Antibody Fv variants against a DUF1120 domain-containing protein

The target was a DUF1120 domain-containing protein from Pseudomonadota: MKKVLALTLLSCAALSAGTANAQSAEIRVTGKIVPDACQASFSNGGNVDYNVISSDKLKNDLVTKLEPRRLSLSVTCNAASKVSLKMTDNRSGTAAGGAGDGYDFGLGGKNTGSYTLELASATSDGDAATVLTDTSGDGTWTNDLTGFKADGSFRKSFATGAATTPGAYATVTSDIVVSPVINKLSELDIGQGIDLDGSATLELAYL

The starting Fv, numbered sequentially along each chain, was: VH: QVQLVQSGAEVKKPGASVKVSCKAFGYTFTDYGIHWVRQAPGQGLEWVGWIKTDDGETNYAQKFQGRVTMTRDTSISTAYMELSRLRSDDTAVYYCARDVENVDIFDIWGQGTMVTVSS VL: DIQMTQSPSSVSASVGDRVTIACRASESIGIYLNWYQQRPGKAPQLLIYARSQLMSGVPSRFSGSGSGTDFTLTINSLQPEDFATYYCQQVQKGIATFGGGTKLEIK

The predicted pose of the binder on its target:
Amino acid sequence: MKKVLALTLLSCAALSAGTANAQSAEIRVTGKIVPDACQASFSNGGNVDYNVISSDKLKNDLVTKLEPRRLSLSVTCNAASKVSLKMTDNRSGTAAGGAGDGYDFGLGGKNTGSYTLELASATSDGDAATVLTDTSGDGTWTNDLTGFKADGSFRKSFATGAATTPGAYATVTSDIVVSPVINKLSELDIGQGIDLDGSATLELAYL
Amino acid sequence: QVQLVQSGAEVKKPGASVKVSCKAFGYTFTDYGIHWVRQAPGQGLEWVGWIKTDDGETNYAQKFQGRVTMTRDTSISTAYMELSRLRSDDTAVYYCARDVENVDIFDIWGQGTMVTVSS
Amino acid sequence: DIQMTQSPSSVSASVGDRVTIACRASESIGIYLNWYQQRPGKAPQLLIYARSQLMSGVPSRFSGSGSGTDFTLTINSLQPEDFATYYCQQVQKGIATFGGGTKLEIK
């Protein structure tokens, strides 16, 4: 549900009197009606860079994990709003070395690896928040999942206190935990090096 | 053939110490860490601690701080775990296991060493 | 430290059944969950690492799934050799934590 704030400004115009021409004064009523708006932003512009990874740290016949990294997510609204979040993988079809269960985002290339994205340490309006997940899009919320599906099928929202359904908040914060794996060296061609080129889009919607 | 071979079973009295050995075969000992895991009869697996075999750095589970010492001798590819001030609830099978760096798995386990603490 | 909770603590099943074992971490561990099988009187053996990666020689009837805090081991079409105890495990910064175990018994 959108909440609209309207700001009305009144201006007074000076009157001039006393000539053969009539004088008039104008009242102007101005302002701008804006929809309720939330903005999502990430720390570091949403960038997680593993720089150079030596092949000495990778394994020939085992998938190798990289150290998890954290981004900060901030959702700021001009009025308290119920929001949902989902992630869509911009490298669909490139995920490798993951479970194949829909949580794996692609690292680009042919089969370089994959990563998962999870919410952690969430707050809403300054209070500790529970991450809620709607797995089917039908408005049924569970509180035992933190990961995003790569196809955007999971919606995330937030509750504080003992609430079990999404609340309306002006500010939501969370860490996003990025957890990559690199495919077996035996399945990669690293002669010229391999770029990690993951990309995902956060989509914000109003509930 | 890659394997870890542990020393034989021990019977100890409360208050004593025990030192279990774990000898590595078939791989470069200093390329992998060694973990120690115990299992009391009929119970689950409990992590005791870890030693980096190249430099000897250790990390112990909080429960065992002050009672456990892990060492290694790179010249004979052998890791050791010594547990002091034994009590009856230290009765367990003690396993050593090889850690694969940057994968964080225990891919090779020793056969286990039964340590019995009884009065 | 991260705590690992397994459920159920035991399960009774028949050959050919499908069995599911759950593991929950006290905080997010990403996909970095391992599953071990321990047959009576034997050392544990690694089955699955990084949530879903089967070790060489592990039959395809074993599978792992989940993410973050909630993970599942599934055994499809149970075989006689699968009656054992199963442990989940995480490792972070050299510290390992095991779940309490799930004993899979023949009905």

Every structure and outcome described here was computed, and none was measured.

The first mutant swapped VL Ile31 to Gly in CDR-L1, removing a side chain that had rested against target Thr116 and Val181. The modelled interface improved, and this became the baseline, the best design so far. Glycine only grazed target Thr116 and Ser179, so the branched isoleucine may have fitted these strands awkwardly.

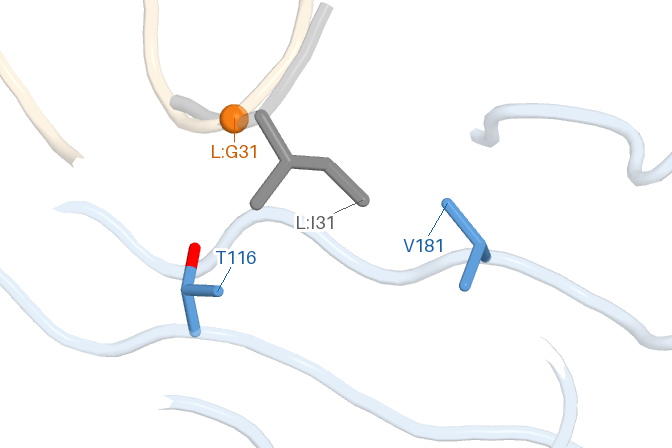
VL Ile31 to Gly beside target Thr116 and Val181, with the old side chain gray, the new residue orange and target residues blue. These views use one predicted model apiece and draw its polar contacts as dashes; the text counts only contacts that most of the models share.

The next mutant paired VL Gly31 to Ile with VL Gln53 to Leu in CDR-L2. The glycine had made little contact, while the glutamine had touched target Val63 and hydrogen-bonded to the backbone of target Gly97 and Gly98. Predicted affinity decreased, and the baseline stood. Isoleucine lay against target Thr116 and Ser179, and leucine against target Val63 and Gly98. The returning isoleucine was a plausible cause, though the swaps were not separated.

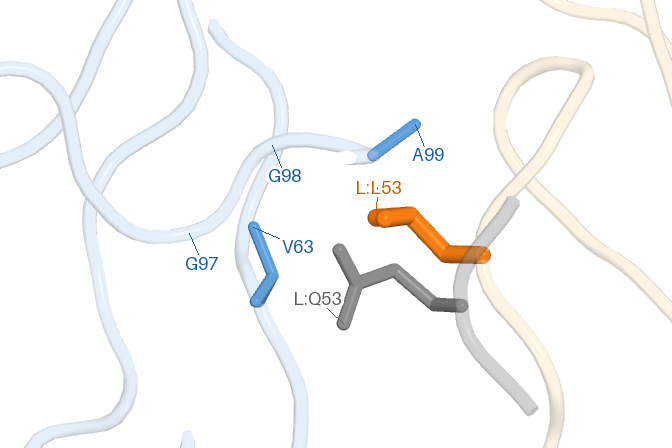
VL Gln53 to Leu beside target Val63, Gly97 and Gly98.

Replacing the same two residues, the third mutant combined VL Gly31 to Gln with VL Gln53 to Leu. Predicted affinity increased greatly, and both swaps entered the baseline. VL Gln31 contacted target Thr116 and Val181 and hydrogen-bonded to the backbone of target Ser179, while the leucine covered target Val63, Gly97 and Gly98. Only VL position 31 differed from the previous mutant, pointing to glutamine, whose flexible chain and amide tip probably suited an exposed stretch of backbone.

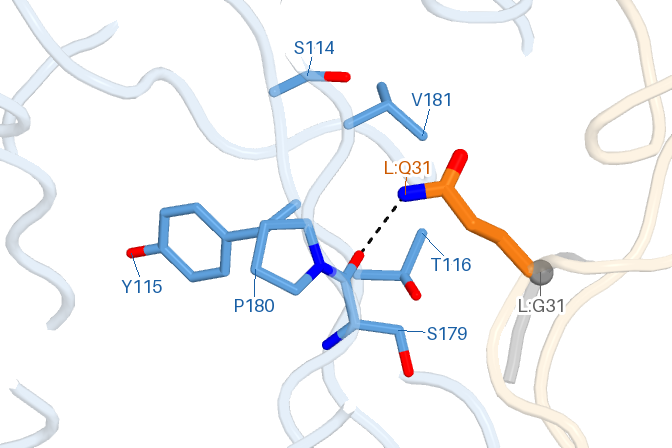
VL Gly31 to Gln among target Thr116, Ser179 and Val181.

VL Arg51 to Lys altered a CDR-L2 residue that formed salt bridges with target Asp101 and Asp104. The swap was expected to hurt and was dropped. Lysine kept those bridges, but VL Ser65 lost its hydrogen bond to target Asp101. Arginine's broad guanidinium group may have organized this acidic loop better than a compact amine could.

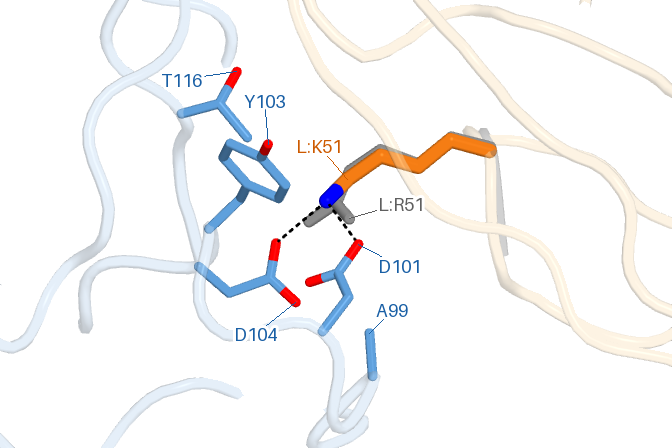
VL Arg51 to Lys facing target Asp101 and Asp104.

In CDR-L1, VL Gly30 to Lys added a side chain where the backbone had hydrogen-bonded to target Glu118. The modelled interface deteriorated sharply, so glycine stayed. Lysine touched the glutamate without forming a salt bridge, the backbone bond disappeared, and neighboring VL Gln31 lost its hold on target Thr116 and Ser179. The added bulk apparently displaced the loop, despite the complementary charge.

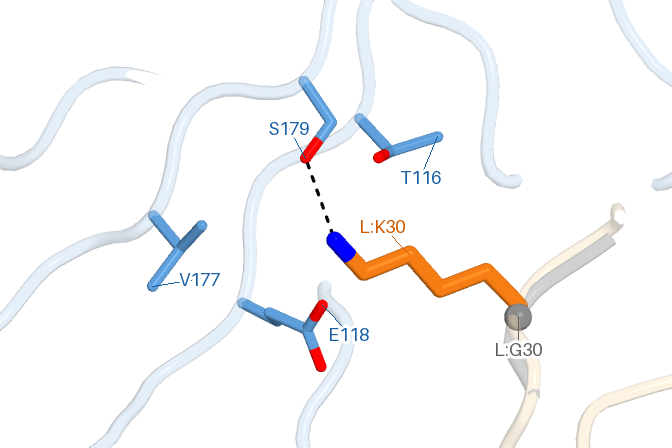
VL Gly30 to Lys near target Thr116, Glu118 and Ser179, with the old binder overlaid on the new pose.

VL Tyr49 to Trp enlarged a framework residue that lay against target Leu62 and Val63 and hydrogen-bonded to the valine's backbone. By the model, this mutant was far less likely to bind, and it was set aside. Its placement was too uncertain for contacts to be read. Tryptophan lacks the hydroxyl and may also have been too wide.

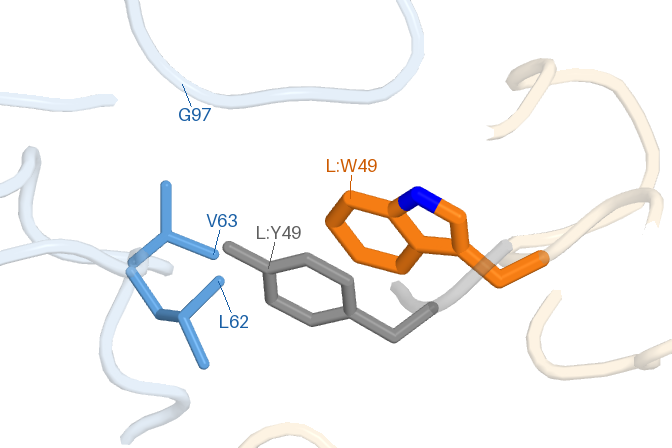
VL Tyr49 to Trp beside target Leu62 and Val63.

VL Ser28 to His and VL Ser52 to Tyr came together. The former serine had hydrogen-bonded to target Glu118, and the latter had touched target Ala99 and bonded to its backbone. Predicted affinity decreased steeply, leaving the baseline unchanged. Both replacements preserved those interactions, with histidine also reaching target Val177 and tyrosine target Gly98. The local contacts did not explain the drop, although VL Gln31 parted from target Val181, suggesting a disturbance nearby.

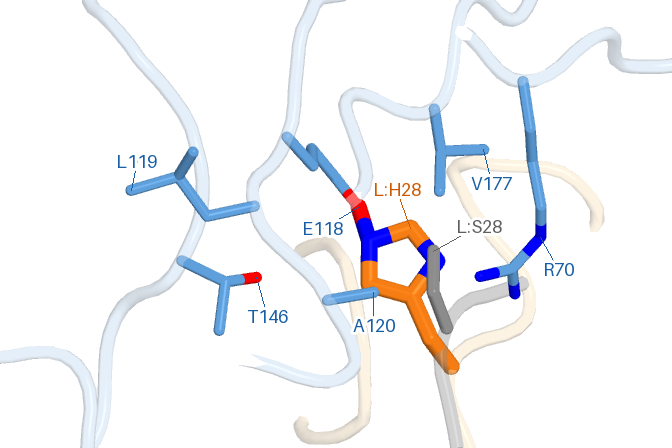
VL Ser28 to His near target Glu118 and Val177.

VL Tyr32 to His changed a CDR-L1 ring that nestled against target Lys65, Pro68 and Ser179 and hydrogen-bonded to the backbone of target Leu66 and Pro180. This was expected to hurt badly, and tyrosine was retained. No reliable pose emerged, but the shorter histidine probably could not reach the backbone groups that the tyrosine hydroxyl had engaged.

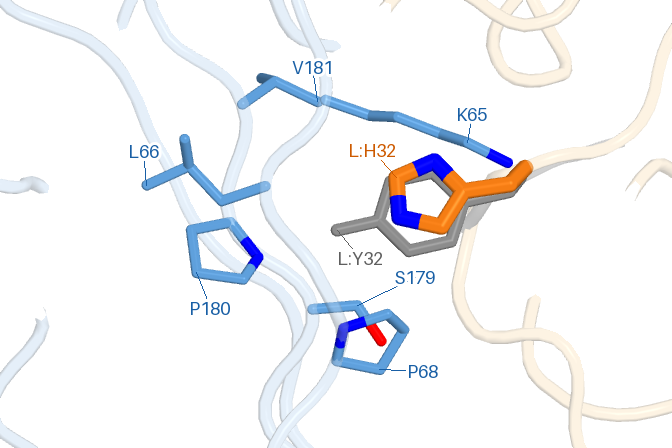
VL Tyr32 to His among target Lys65, Leu66, Pro68 and Pro180.

Another mutant joined VH Asp104 to Glu with VL Tyr49 to Thr. The aspartate, in CDR-H3, had formed a salt bridge with target Lys65, and the tyrosine had engaged target Leu62 and Val63. The modelled interface deteriorated severely, and neither swap was kept. The Fv could not be placed with confidence. Losing the tyrosine might have sufficed, but the effect of the VH swap alone remained unknown.

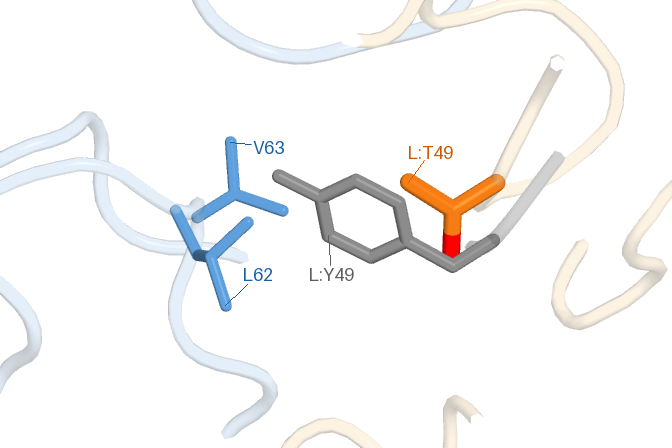
VL Tyr49 to Thr next to target Leu62 and Val63.

VL Gly30 to Ser put a small side chain on the residue whose backbone bonded to target Glu118. The model rated it less likely to bind, and the baseline held. Serine gained a hydrogen bond to target Ser179 but gave up the one to the glutamate, while VL Gln31 lost contact with target Val181. As with lysine, a side chain here seemed to unsettle the loop.

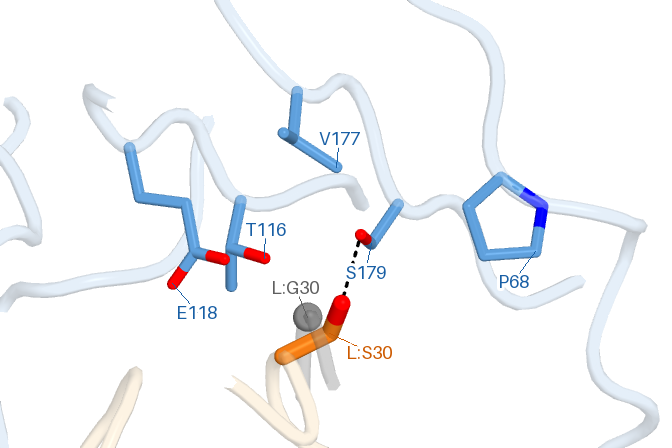
VL Gly30 to Ser near target Glu118 and Ser179.

VL Leu53 to Arg introduced a charge where leucine had touched target Val63, Gly97 and Gly98. Predicted affinity was essentially unchanged, so leucine remained. Arginine instead made a salt bridge with target Asp104 and a hydrogen bond to target Ser114, gains that perhaps just offset the lost packing.

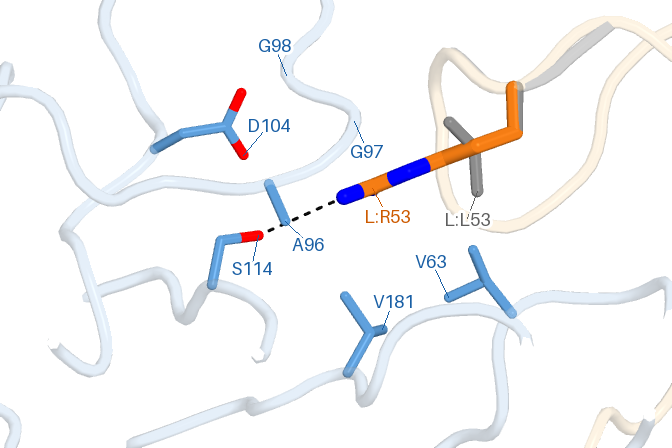
VL Leu53 to Arg among target Val63, Asp104 and Ser114.

VL Ser52 to Tyr was then made alone, replacing the CDR-L2 serine bonded to the backbone of target Ala99. The modelled interface improved, and the swap joined the baseline. Tyrosine leaned on that alanine without the hydrogen bond, and the backbone of VL Gly66 gained a bond to target Asp101. The ring may have seated this target loop more favorably. The result also implicated VL His28, alone or in combination, in the earlier paired loss.

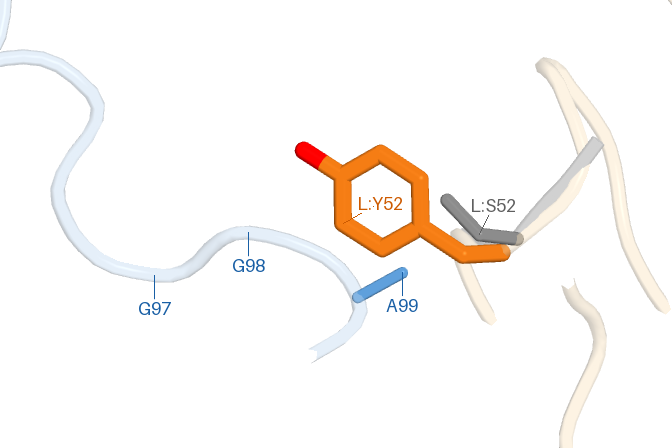
VL Ser52 to Tyr beside target Gly97, Gly98 and Ala99.

VL Tyr32 to Ile was combined with VL Arg51 to Leu. The tyrosine had bonded to the backbone of target Leu66 and Pro180, and the arginine had paired with target Asp101 and Asp104. Predicted affinity decreased greatly, and both swaps were discarded. The pose was unreliable and the blame could not be divided, but neither hydrocarbon side chain could have supplied those polar interactions.

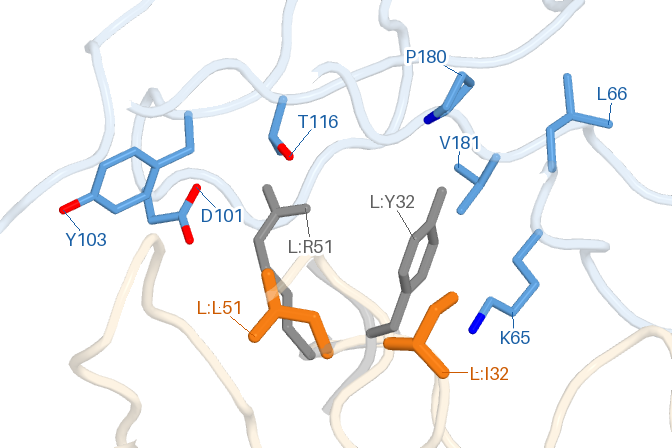
VL Tyr32 to Ile and VL Arg51 to Leu, overlaid on the earlier pose near target Leu66, Asp101 and Pro180.

VL Leu53 to Gln restored the starting residue where leucine now touched only target Val63. The modelled interface held about steady, and the baseline kept leucine. Glutamine made the same contact, suggesting that this position did not need a hydrophobic side chain.

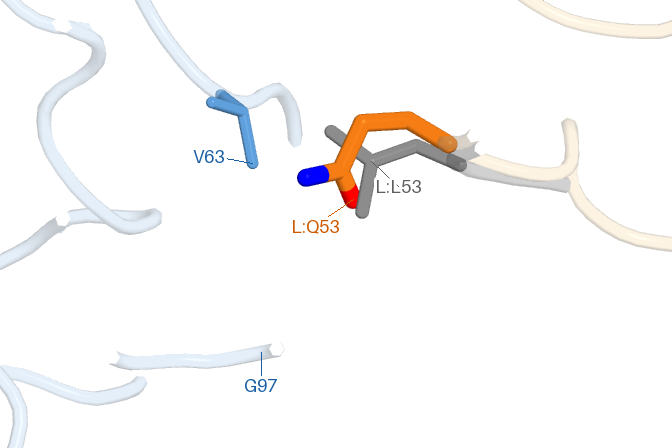
VL Leu53 to Gln beside target Val63 and Gly97.

VL Tyr49 to Lys put a flexible, charged chain in place of the ring against target Leu62 and Val63. By the model, binding became far less likely, and the swap was rejected. There was no trustworthy pose to inspect. Since tryptophan and threonine had also appeared only in poor mutants, the site probably needed both tyrosine's ring and its hydroxyl.

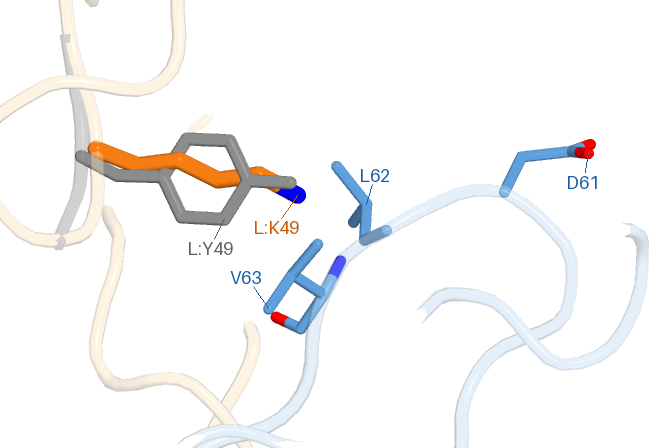
VL Tyr49 to Lys, overlaid on the earlier pose near target Asp61, Leu62 and Val63.

The best design carried VL Ile31 to Gln, VL Ser52 to Tyr and VL Gln53 to Leu. Its interface was confidently modelled, and its predicted affinity was far above that of the start. Its sequence was: VH: QVQLVQSGAEVKKPGASVKVSCKAFGYTFTDYGIHWVRQAPGQGLEWVGWIKTDDGETNYAQKFQGRVTMTRDTSISTAYMELSRLRSDDTAVYYCARDVENVDIFDIWGQGTMVTVSS VL: DIQMTQSPSSVSASVGDRVTIACRASESIGQYLNWYQQRPGKAPQLLIYARYLLMSGVPSRFSGSGSGTDFTLTINSLQPEDFATYYCQQVQKGIATFGGGTKLEIK

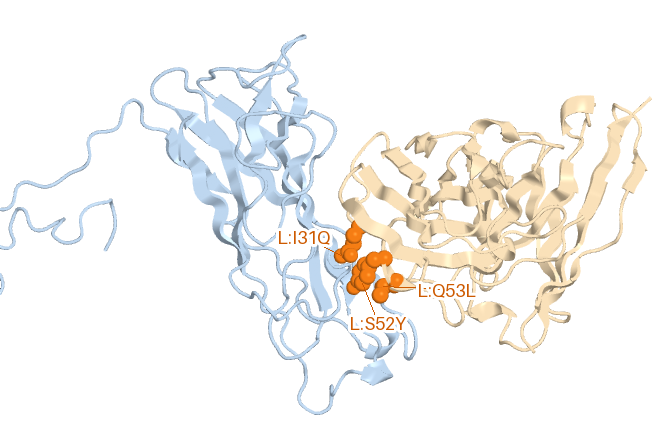
The whole final complex, with the target pale blue, the binder pale orange and side chains that differ from the start as orange spheres.

Overall, the predictions favored tyrosines at VL 32 and VL 49 and glutamine at VL 31, each combining packing with hydrogen bonding to the target's backbone. They also favored arginine at VL 51 against target Asp101 and Asp104, glycine at VL 30 beside target Glu118, and tyrosine at VL 52 against target Ala99. VL 53 accepted leucine, glutamine or arginine. In the final model, VH Asp104 paired with target Lys65 while VH Val103 and VH Ile105 covered target Leu62, though none was varied alone. The changes to avoid, by the model, were replacing VL Tyr32 or VL Tyr49, adding a side chain at VL 30, treating lysine as equivalent to arginine at VL 51, and probably placing isoleucine at VL 31 or histidine at VL 28.